The target is a DNA-binding protein from the Terrabacteria group.

Target sequence: MGAFERPLTCKQISERTGGAISAEAVRSFCHRGPRNHPLPHVRTGRSGKYIHIRPSVFDAWYEEEERRIAG

Starting nanobody binder, numbered sequentially along the chain: QVQLVESGGGLVQAGDSLRLSCAASGRSFNGYTYAWFRQAPGKEREFVAAIRVFLDRTYYADSVRGRFTISKDNAKNTVNLRMNSLKSEDTAIYYCAARSLLNLRSLYDENNYNYWGQGTQVTVSS

Computed backbone of the complex, before any changes:
Amino acid sequence: MGAFERPLTCKQISERTGGAISAEAVRSFCHRGPRNHPLPHVRTGRSGKYIHIRPSVFDAWYEEEERRIAG
Amino acid sequence: QVQLVESGGGLVQAGDSLRLSCAASGRSFNGYTYAWFRQAPGKEREFVAAIRVFLDRTYYADSVRGRFTISKDNAKNTVNLRMNSLKSEDTAIYYCAARSLLNLRSLYDENNYNYWGQGTQVTVSS
């Protein structure tokens, strides 16, 4: 087992993209239906109300989304 | 909004190397895909190379693969094109272009880029 990758909030993911993908858009990708290529995420906090995404997961999802749209 | 300024063009001989730079100013550097396109006299503008900056992922036209390298410099907000083993057929005006990360249409199609530099001339003589 290697070191754990620190999960990021939707806002922090948005900041990685320089704001080109808004926090609201990131959240929307997470809420997509199962056949519409949802962004994998975990829910955290007492009621599971916070969304967290590992940066490597977002990057892989984005590359796959590009191929899905092109393809 | 982003503004793009190319530099580094010039006259070189076949077999030489040349480095082009594209200085990006304005909003976030990481929020764009950058590409180089080129246009030889009397020809359509064609794709050369692209980089998705936040992924550090690169793409090349077959005609330049193995000879050209696109890279980024986050400290300087520049995208660079190192061109090795230049041929006379590489003679063209080279343009830097950019588009939002939200645009997932083909990165090879010039019509999917919204921001363009003025171009820099590269001339390769034998």
């Amino acid at each position: 087992m290697g070191a754990f990758e620190r999960p990021l909030t939707c806002k922090q993911i948005s900041e990685r993209t320089g704001g080109a993908i808004s926090a609201e858009a990131v959240r929307s990708f997470c809420h997509r239906g199962p056949r519409n290529h949802p962004l994998p995420h975990v829910r955290t906090g007492r009621s599971g109300k916070y969304i967290h995404i590992r940066p490597s997961v977002f990057d892989a999802w984005y590359e796959e989304e590009e191929r899905r749209i092109a393809g | 909004q982003v503004q793009l300024v190319e530099s580094g063009g010039g006259l070189v001989q076949a077999g030489d190397s040349l480095r082009l730079s594209c200085a990006a100013s304005g909003r976030s550097f990481n929020g764009y895909t950058y590409a180089w396109f080129r246009q030889a006299p009397g020809k359509e503008r064609e794709f050369v190379a692209a980089i998705r900056v936040f992924l550090d992922r690169t793409y090349y036209a077959d005609s330049v693969r193995g000879r050209f390298t696109i890279s980024k410099d986050n400290a300087k907000n520049t995208v660079n094109l190192r061109m090795n083993s230049l041929k006379s057929e590489d003679t063209a005006i080279y343009y830097c272009a950019a588009r939002s990360l939200l645009n997932l249409r083909s990165l090879y199609d010039e019509n999917n880029y919204n921001y363009w530099g003025q171009g820099t001339q590269v001339t390769v003589s034998s």

All structures and binding effects described here are predictions from a model, not experimental measurements.

## Trial 1

Q: What do N30Q, Y59H and L104Q do to the starting binder, the first baseline?

A: Predicted affinity decreases. Binder N30 and Y59 only graze the target, while L104, in CDR3, packs against target Y62, E66 and I69. The variant has no reliable pose. A polar glutamine may suit that partly hydrophobic patch poorly, though any of the edits could be responsible.

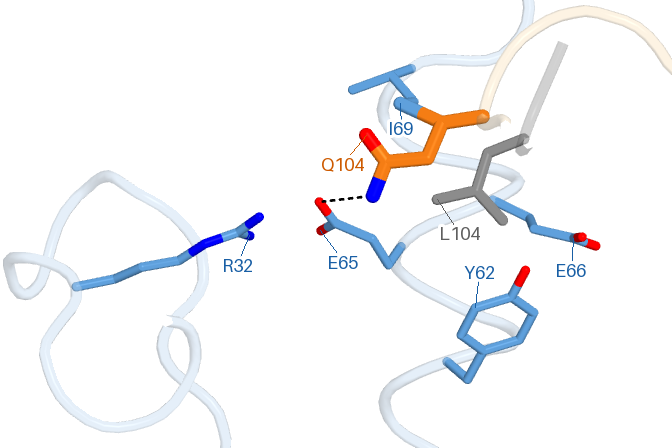
L104Q near target Y62, E66 and I69, with the old side chain gray, the new one orange and target residues blue. These views use one predicted model apiece and draw its polar contacts as dashes; the discussion ignores those that don't recur across predictions.

## Trial 2

Q: What about L104V alone?

A: The modelled interface deteriorates, and the binder's placement becomes uncertain. Valine is still hydrophobic, but it is probably too short to reach target Y62, E66 and I69 as leucine does.

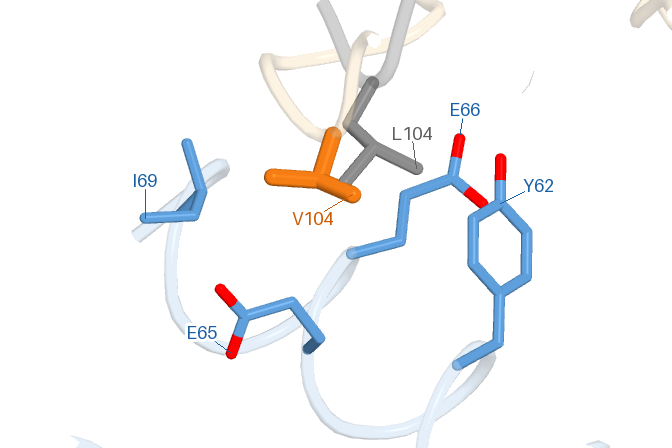
L104V beside target Y62, E65, E66 and I69.

## Trial 3

Q: How does L55R fare in CDR2?

A: It is expected to reduce affinity. Binder L55 rests against target D59, Y62 and E63. Arginine might seem a match for those acids, yet no dependable pose emerges, suggesting that nonpolar packing matters more here than complementary charge.

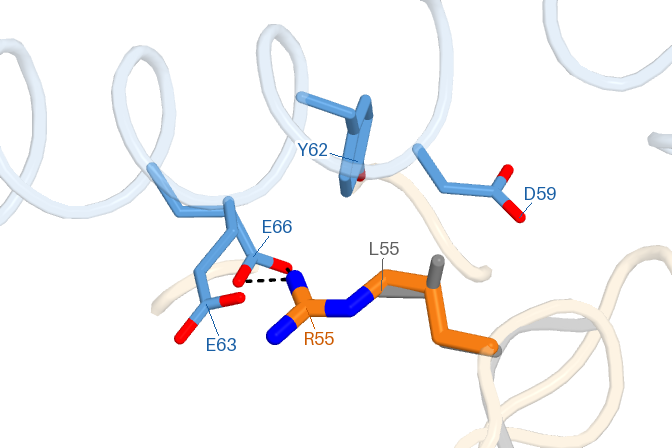
L55R among target D59, Y62, E63 and E66.

## Trial 4

Q: What follows from R57K with L101W?

A: Predicted affinity falls. In the baseline, binder R57 forms a salt bridge with target E63, while L101 nestles against target T17, I21 and Y62 and hydrogen-bonds to Y62 through its backbone. The variant cannot be placed reliably. Tryptophan may crowd this site, or lysine may pair less well with the acid.

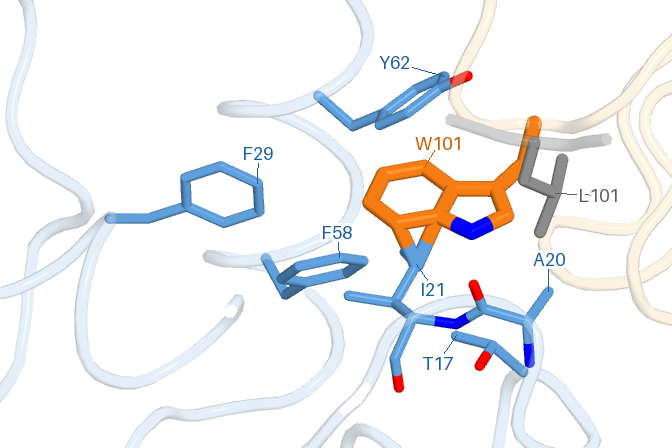
L101W with target T17, I21, F29, F58 and Y62.

## Trial 5

Q: How do S28T, G31A and L104F compare with the baseline?

A: Predicted affinity is about the same, so the baseline stays. Binder T28 touches target G18, as serine does. A31 trades glycine's backbone hydrogen bond with target T17 for packing on A20. F104 keeps leucine's partners and adds target E65. Gains and losses may cancel, but the ring evidently can be accommodated.

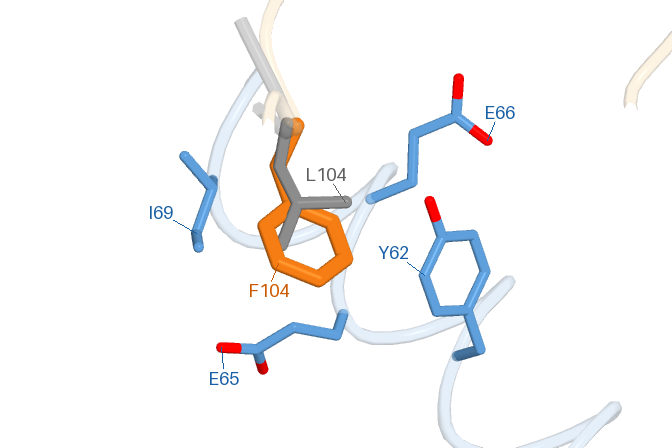
L104F against target Y62, E65, E66 and I69.

## Trial 6

Q: And S28N, G31A and L104I?

A: The modelled interface deteriorates. The binder's baseline contacts with target G18, T17 and the Y62, E66 and I69 patch give way to an uncertain pose. Isoleucine, like valine, branches next to the backbone and may fit position 104 badly, although the CDR1 edits could contribute.

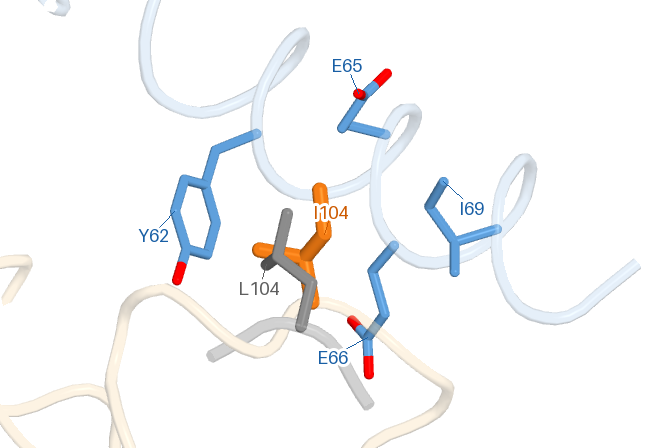
L104I near target Y62, E65, E66 and I69.

## Trial 7

Q: What is the effect of S28L, N30E and L101F?

A: Together they are expected to reduce affinity. Binder S28 lies against target G18, and N30 skims R16, T17 and G18. No trustworthy pose shows what their replacements do. As with tryptophan, a ring at binder position 101 may be too bulky beside target I21 and Y62, but neither substitution is tested alone.

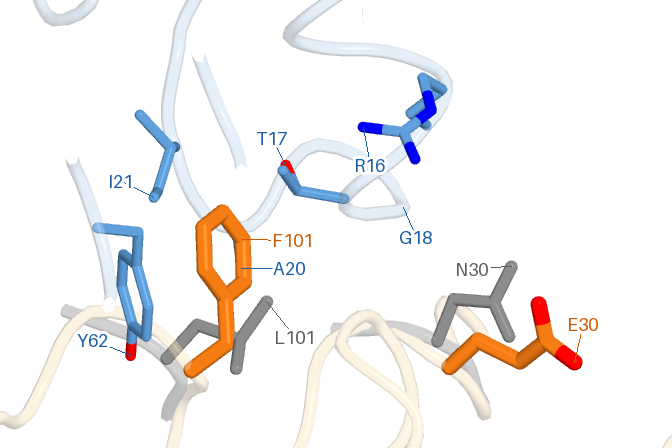
L101F and N30E laid onto the baseline's pose, near target R16, T17, G18, I21 and Y62.

## Trial 8

Q: What happens with S100A, L102F and L104V in CDR3?

A: Predicted affinity decreases, and the pose is unresolved. Binder S100 has no lasting target contact, whereas L102 leans on target I21. L104V is already unfavorable by itself, so this says little about the other edits.

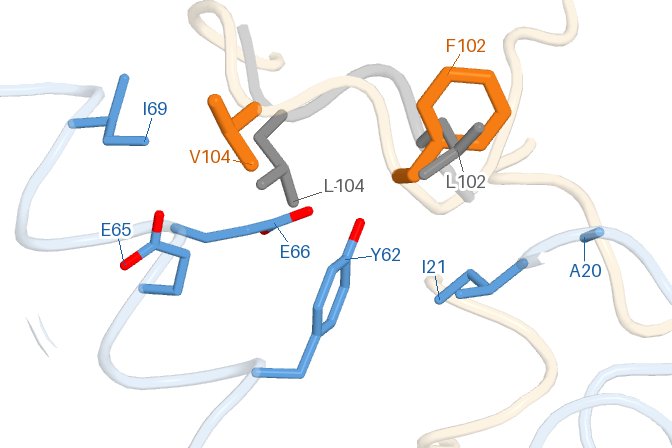
L104V and L102F with target A20, I21, Y62 and I69.

## Trial 9

Q: Where do R52I and F54K lead?

A: The modelled interface deteriorates, leaving no credible pose. Binder R52 lies against target Y62 and forms a salt bridge with E66, while F54 packs on target F58 and Y62. Isoleucine cannot make that salt bridge, and lysine puts a charge beside aromatic rings; either could be costly.

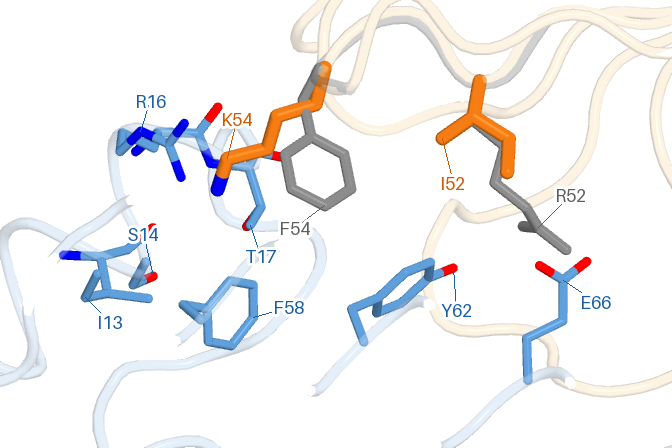
F54K and R52I laid onto the baseline's pose, near target F58, Y62 and E66.

## Trial 10

Q: What does L101V do?

A: Predicted affinity increases, and the variant becomes the baseline. Valine keeps the packing on target I21 and the backbone hydrogen bond to Y62, but gives up leucine's packing on T17 and Y62. Binder N30 gains a hydrogen bond to the backbone of target R16. A smaller side chain may let the neighboring loops settle more comfortably.

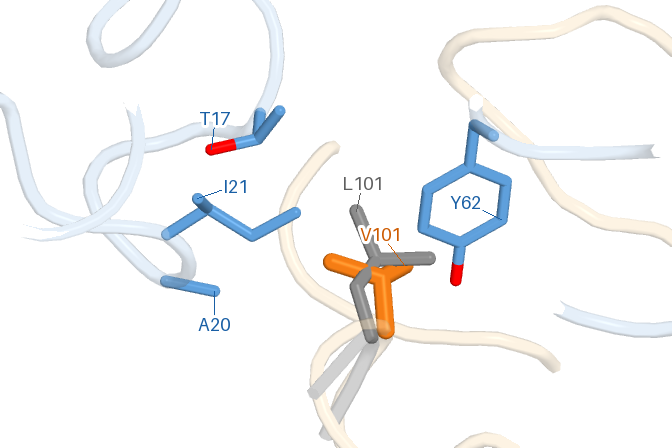
L101V beside target T17, A20, I21 and Y62.

## Trial 11

Q: How does the binder respond to R57Y and S100Y?

A: The modelled interface deteriorates sharply, with no reliable pose. Tyrosine cannot reproduce binder R57's salt bridge to target E63, and it adds considerable bulk where S100 just brushes target A20. Either change might explain the drop.

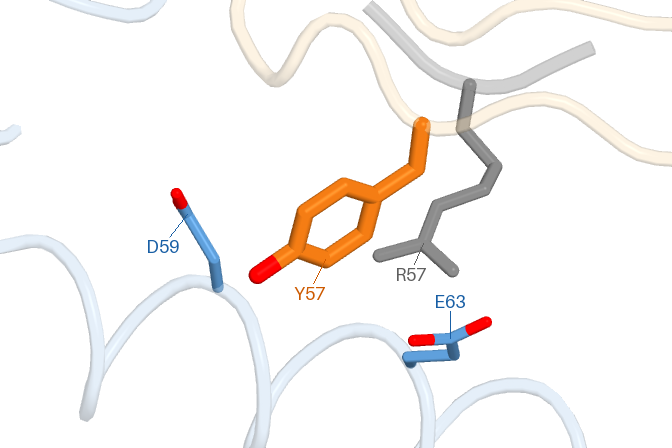
R57Y near target D59 and E63.

## Trial 12

Q: What comes of G31L in CDR1?

A: It is expected to reduce affinity greatly. Binder G31 now makes only glancing contact with target T17, G18 and A20. With leucine the placement is uncertain, probably because this gap has no room for a large side chain.

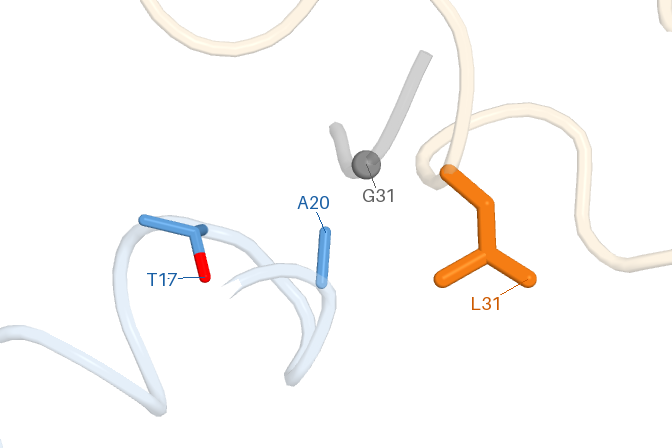
G31L next to target T17 and A20.

## Trial 13

Q: What about G31A with L102A?

A: Predicted affinity increases greatly, and both edits enter the baseline. Binder A31 packs on target G18. A102 only skims target A20 and I21, where leucine pressed on I21. Binder R52 gains a hydrogen bond to target Y62, while V101 loses its packing on I21. Small side chains may allow a closer fit against this target loop, though neither edit can be credited separately.

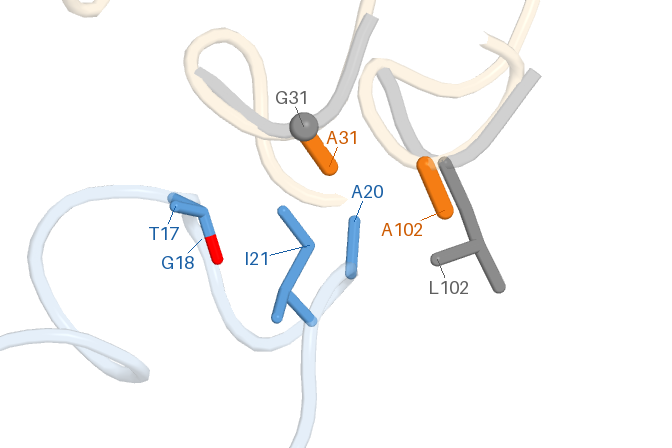
G31A and L102A by target T17, G18, A20 and I21.

## Trial 14

Q: How do F54Y, L55I and R57Q fare together?

A: Predicted affinity drops steeply. In the baseline, binder F54 covers target R16, T17, F58 and Y62, L55 meets D59, Y62 and E63, and R57 pairs with E63. The variant has no dependable pose. The added hydroxyl, altered branching and lost charge are all possible causes.

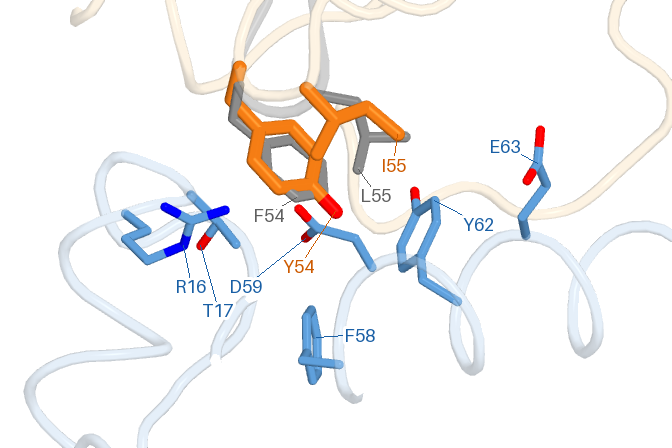
F54Y and L55I with target R16, T17, F58, D59, Y62 and E63.

## Trial 15

Q: What does F54Y do on its own?

A: The modelled interface deteriorates markedly. Tyrosine still packs on target R16, T17 and F58 but loses Y62, and binder L55 loses its contact with target E63. The hydroxyl probably fits poorly in this snug site and shifts CDR2. This edit could account for much of the preceding result.

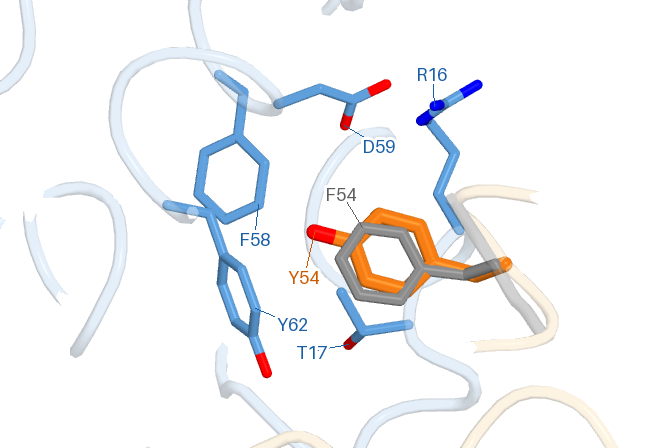
F54Y among target R16, T17, F58, D59 and Y62.

## Trial 16

Q: What results from N30S, L55M and N103K?

A: They are expected to enhance affinity, and all join the baseline. Binder S30 gives up asparagine's hydrogen bond to target R16. M55 keeps leucine's packing on target D59, Y62 and E63, and K103, like asparagine, only grazes Y62.

Elsewhere, binder Y59 gains a hydrogen bond to target E63, R99 a salt bridge with E66, and V101 packing on T17. Binder R52 loses its hydrogen bond to target Y62, and L104 its contact with E65. The benefit may come from this rearrangement, since the edited residues' own contacts do not explain it.

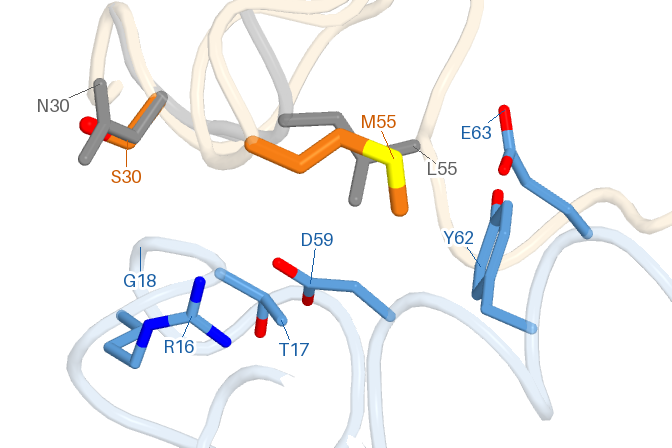
L55M and N30S with target R16, T17, D59, Y62 and E63.

## Trial 17

Q: What do R99L and L104F do?

A: The modelled interface improves, and both edits are kept. Binder L99 gives up arginine's salt bridge with target E66 and has no stable target contact. Where L104 meets target Y62 and E66, F104 packs on I21, F29, W61, Y62, E65 and I69. Binder V101 shifts its packing from target T17 to Y62, and A102 settles onto A20.

The ring plausibly fills a hydrophobic hollow that leucine only borders. However, L104F is never tested alone and brings no net change with its partners in trial 5, so context may matter.

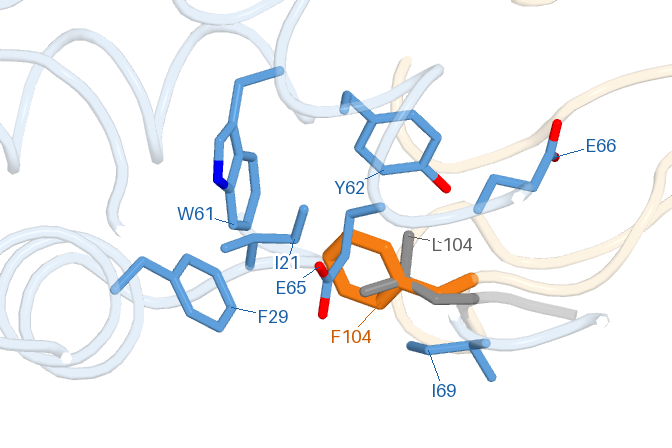
L104F against target I21, F29, W61, Y62, E65 and I69.

## The resulting design

The best design carries N30S, G31A, L55M, R99L, L101V, L102A, N103K and L104F. Its interface is confidently modelled, and its predicted affinity is far above that of the starting binder.

Final sequence: QVQLVESGGGLVQAGDSLRLSCAASGRSFSAYTYAWFRQAPGKEREFVAAIRVFMDRTYYADSVRGRFTISKDNAKNTVNLRMNSLKSEDTAIYYCAALSVAKFRSLYDENNYNYWGQGTQVTVSS

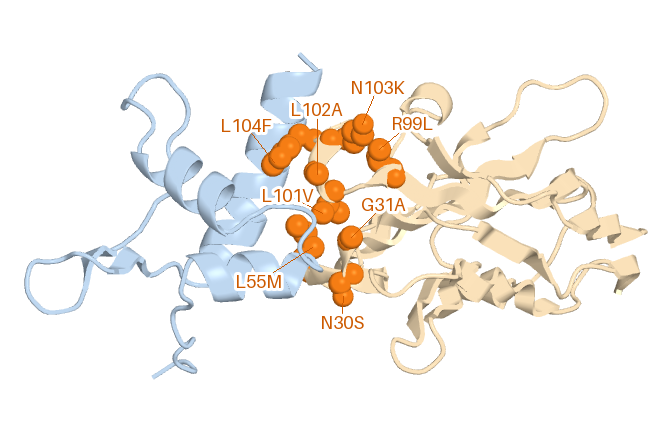
The whole final complex, with the target pale blue, the binder pale orange and side chains that differ from the start as orange spheres.

## What this target wants

The predictions favor hydrophobic packing around target Y62, supplied by CDR2 and CDR3. Binder position 54 prefers phenylalanine against target F58 and Y62, and position 55 suits leucine or methionine. Position 101 favors compact valine, with its backbone hydrogen-bonded to target Y62. At position 104, phenylalanine in the final setting reaches target I21, F29, W61 and I69.

Beside this core, the favored design keeps binder R52 in salt bridges with target E63 and E66, R57 paired with E63, and Y59 hydrogen-bonded to E63. Every trial replacing one of them fares worse, though always alongside other edits. Near target G18 and A20, the predictions favor small residues, with alanine at binder positions 31 and 102.

The clearest edits to avoid, each unfavorable alone in the model, are G31L, F54Y, L55R and L104V. Aromatic rings at binder position 101, and glutamine or isoleucine at 104, also look unpromising, although that evidence comes only from combined edits.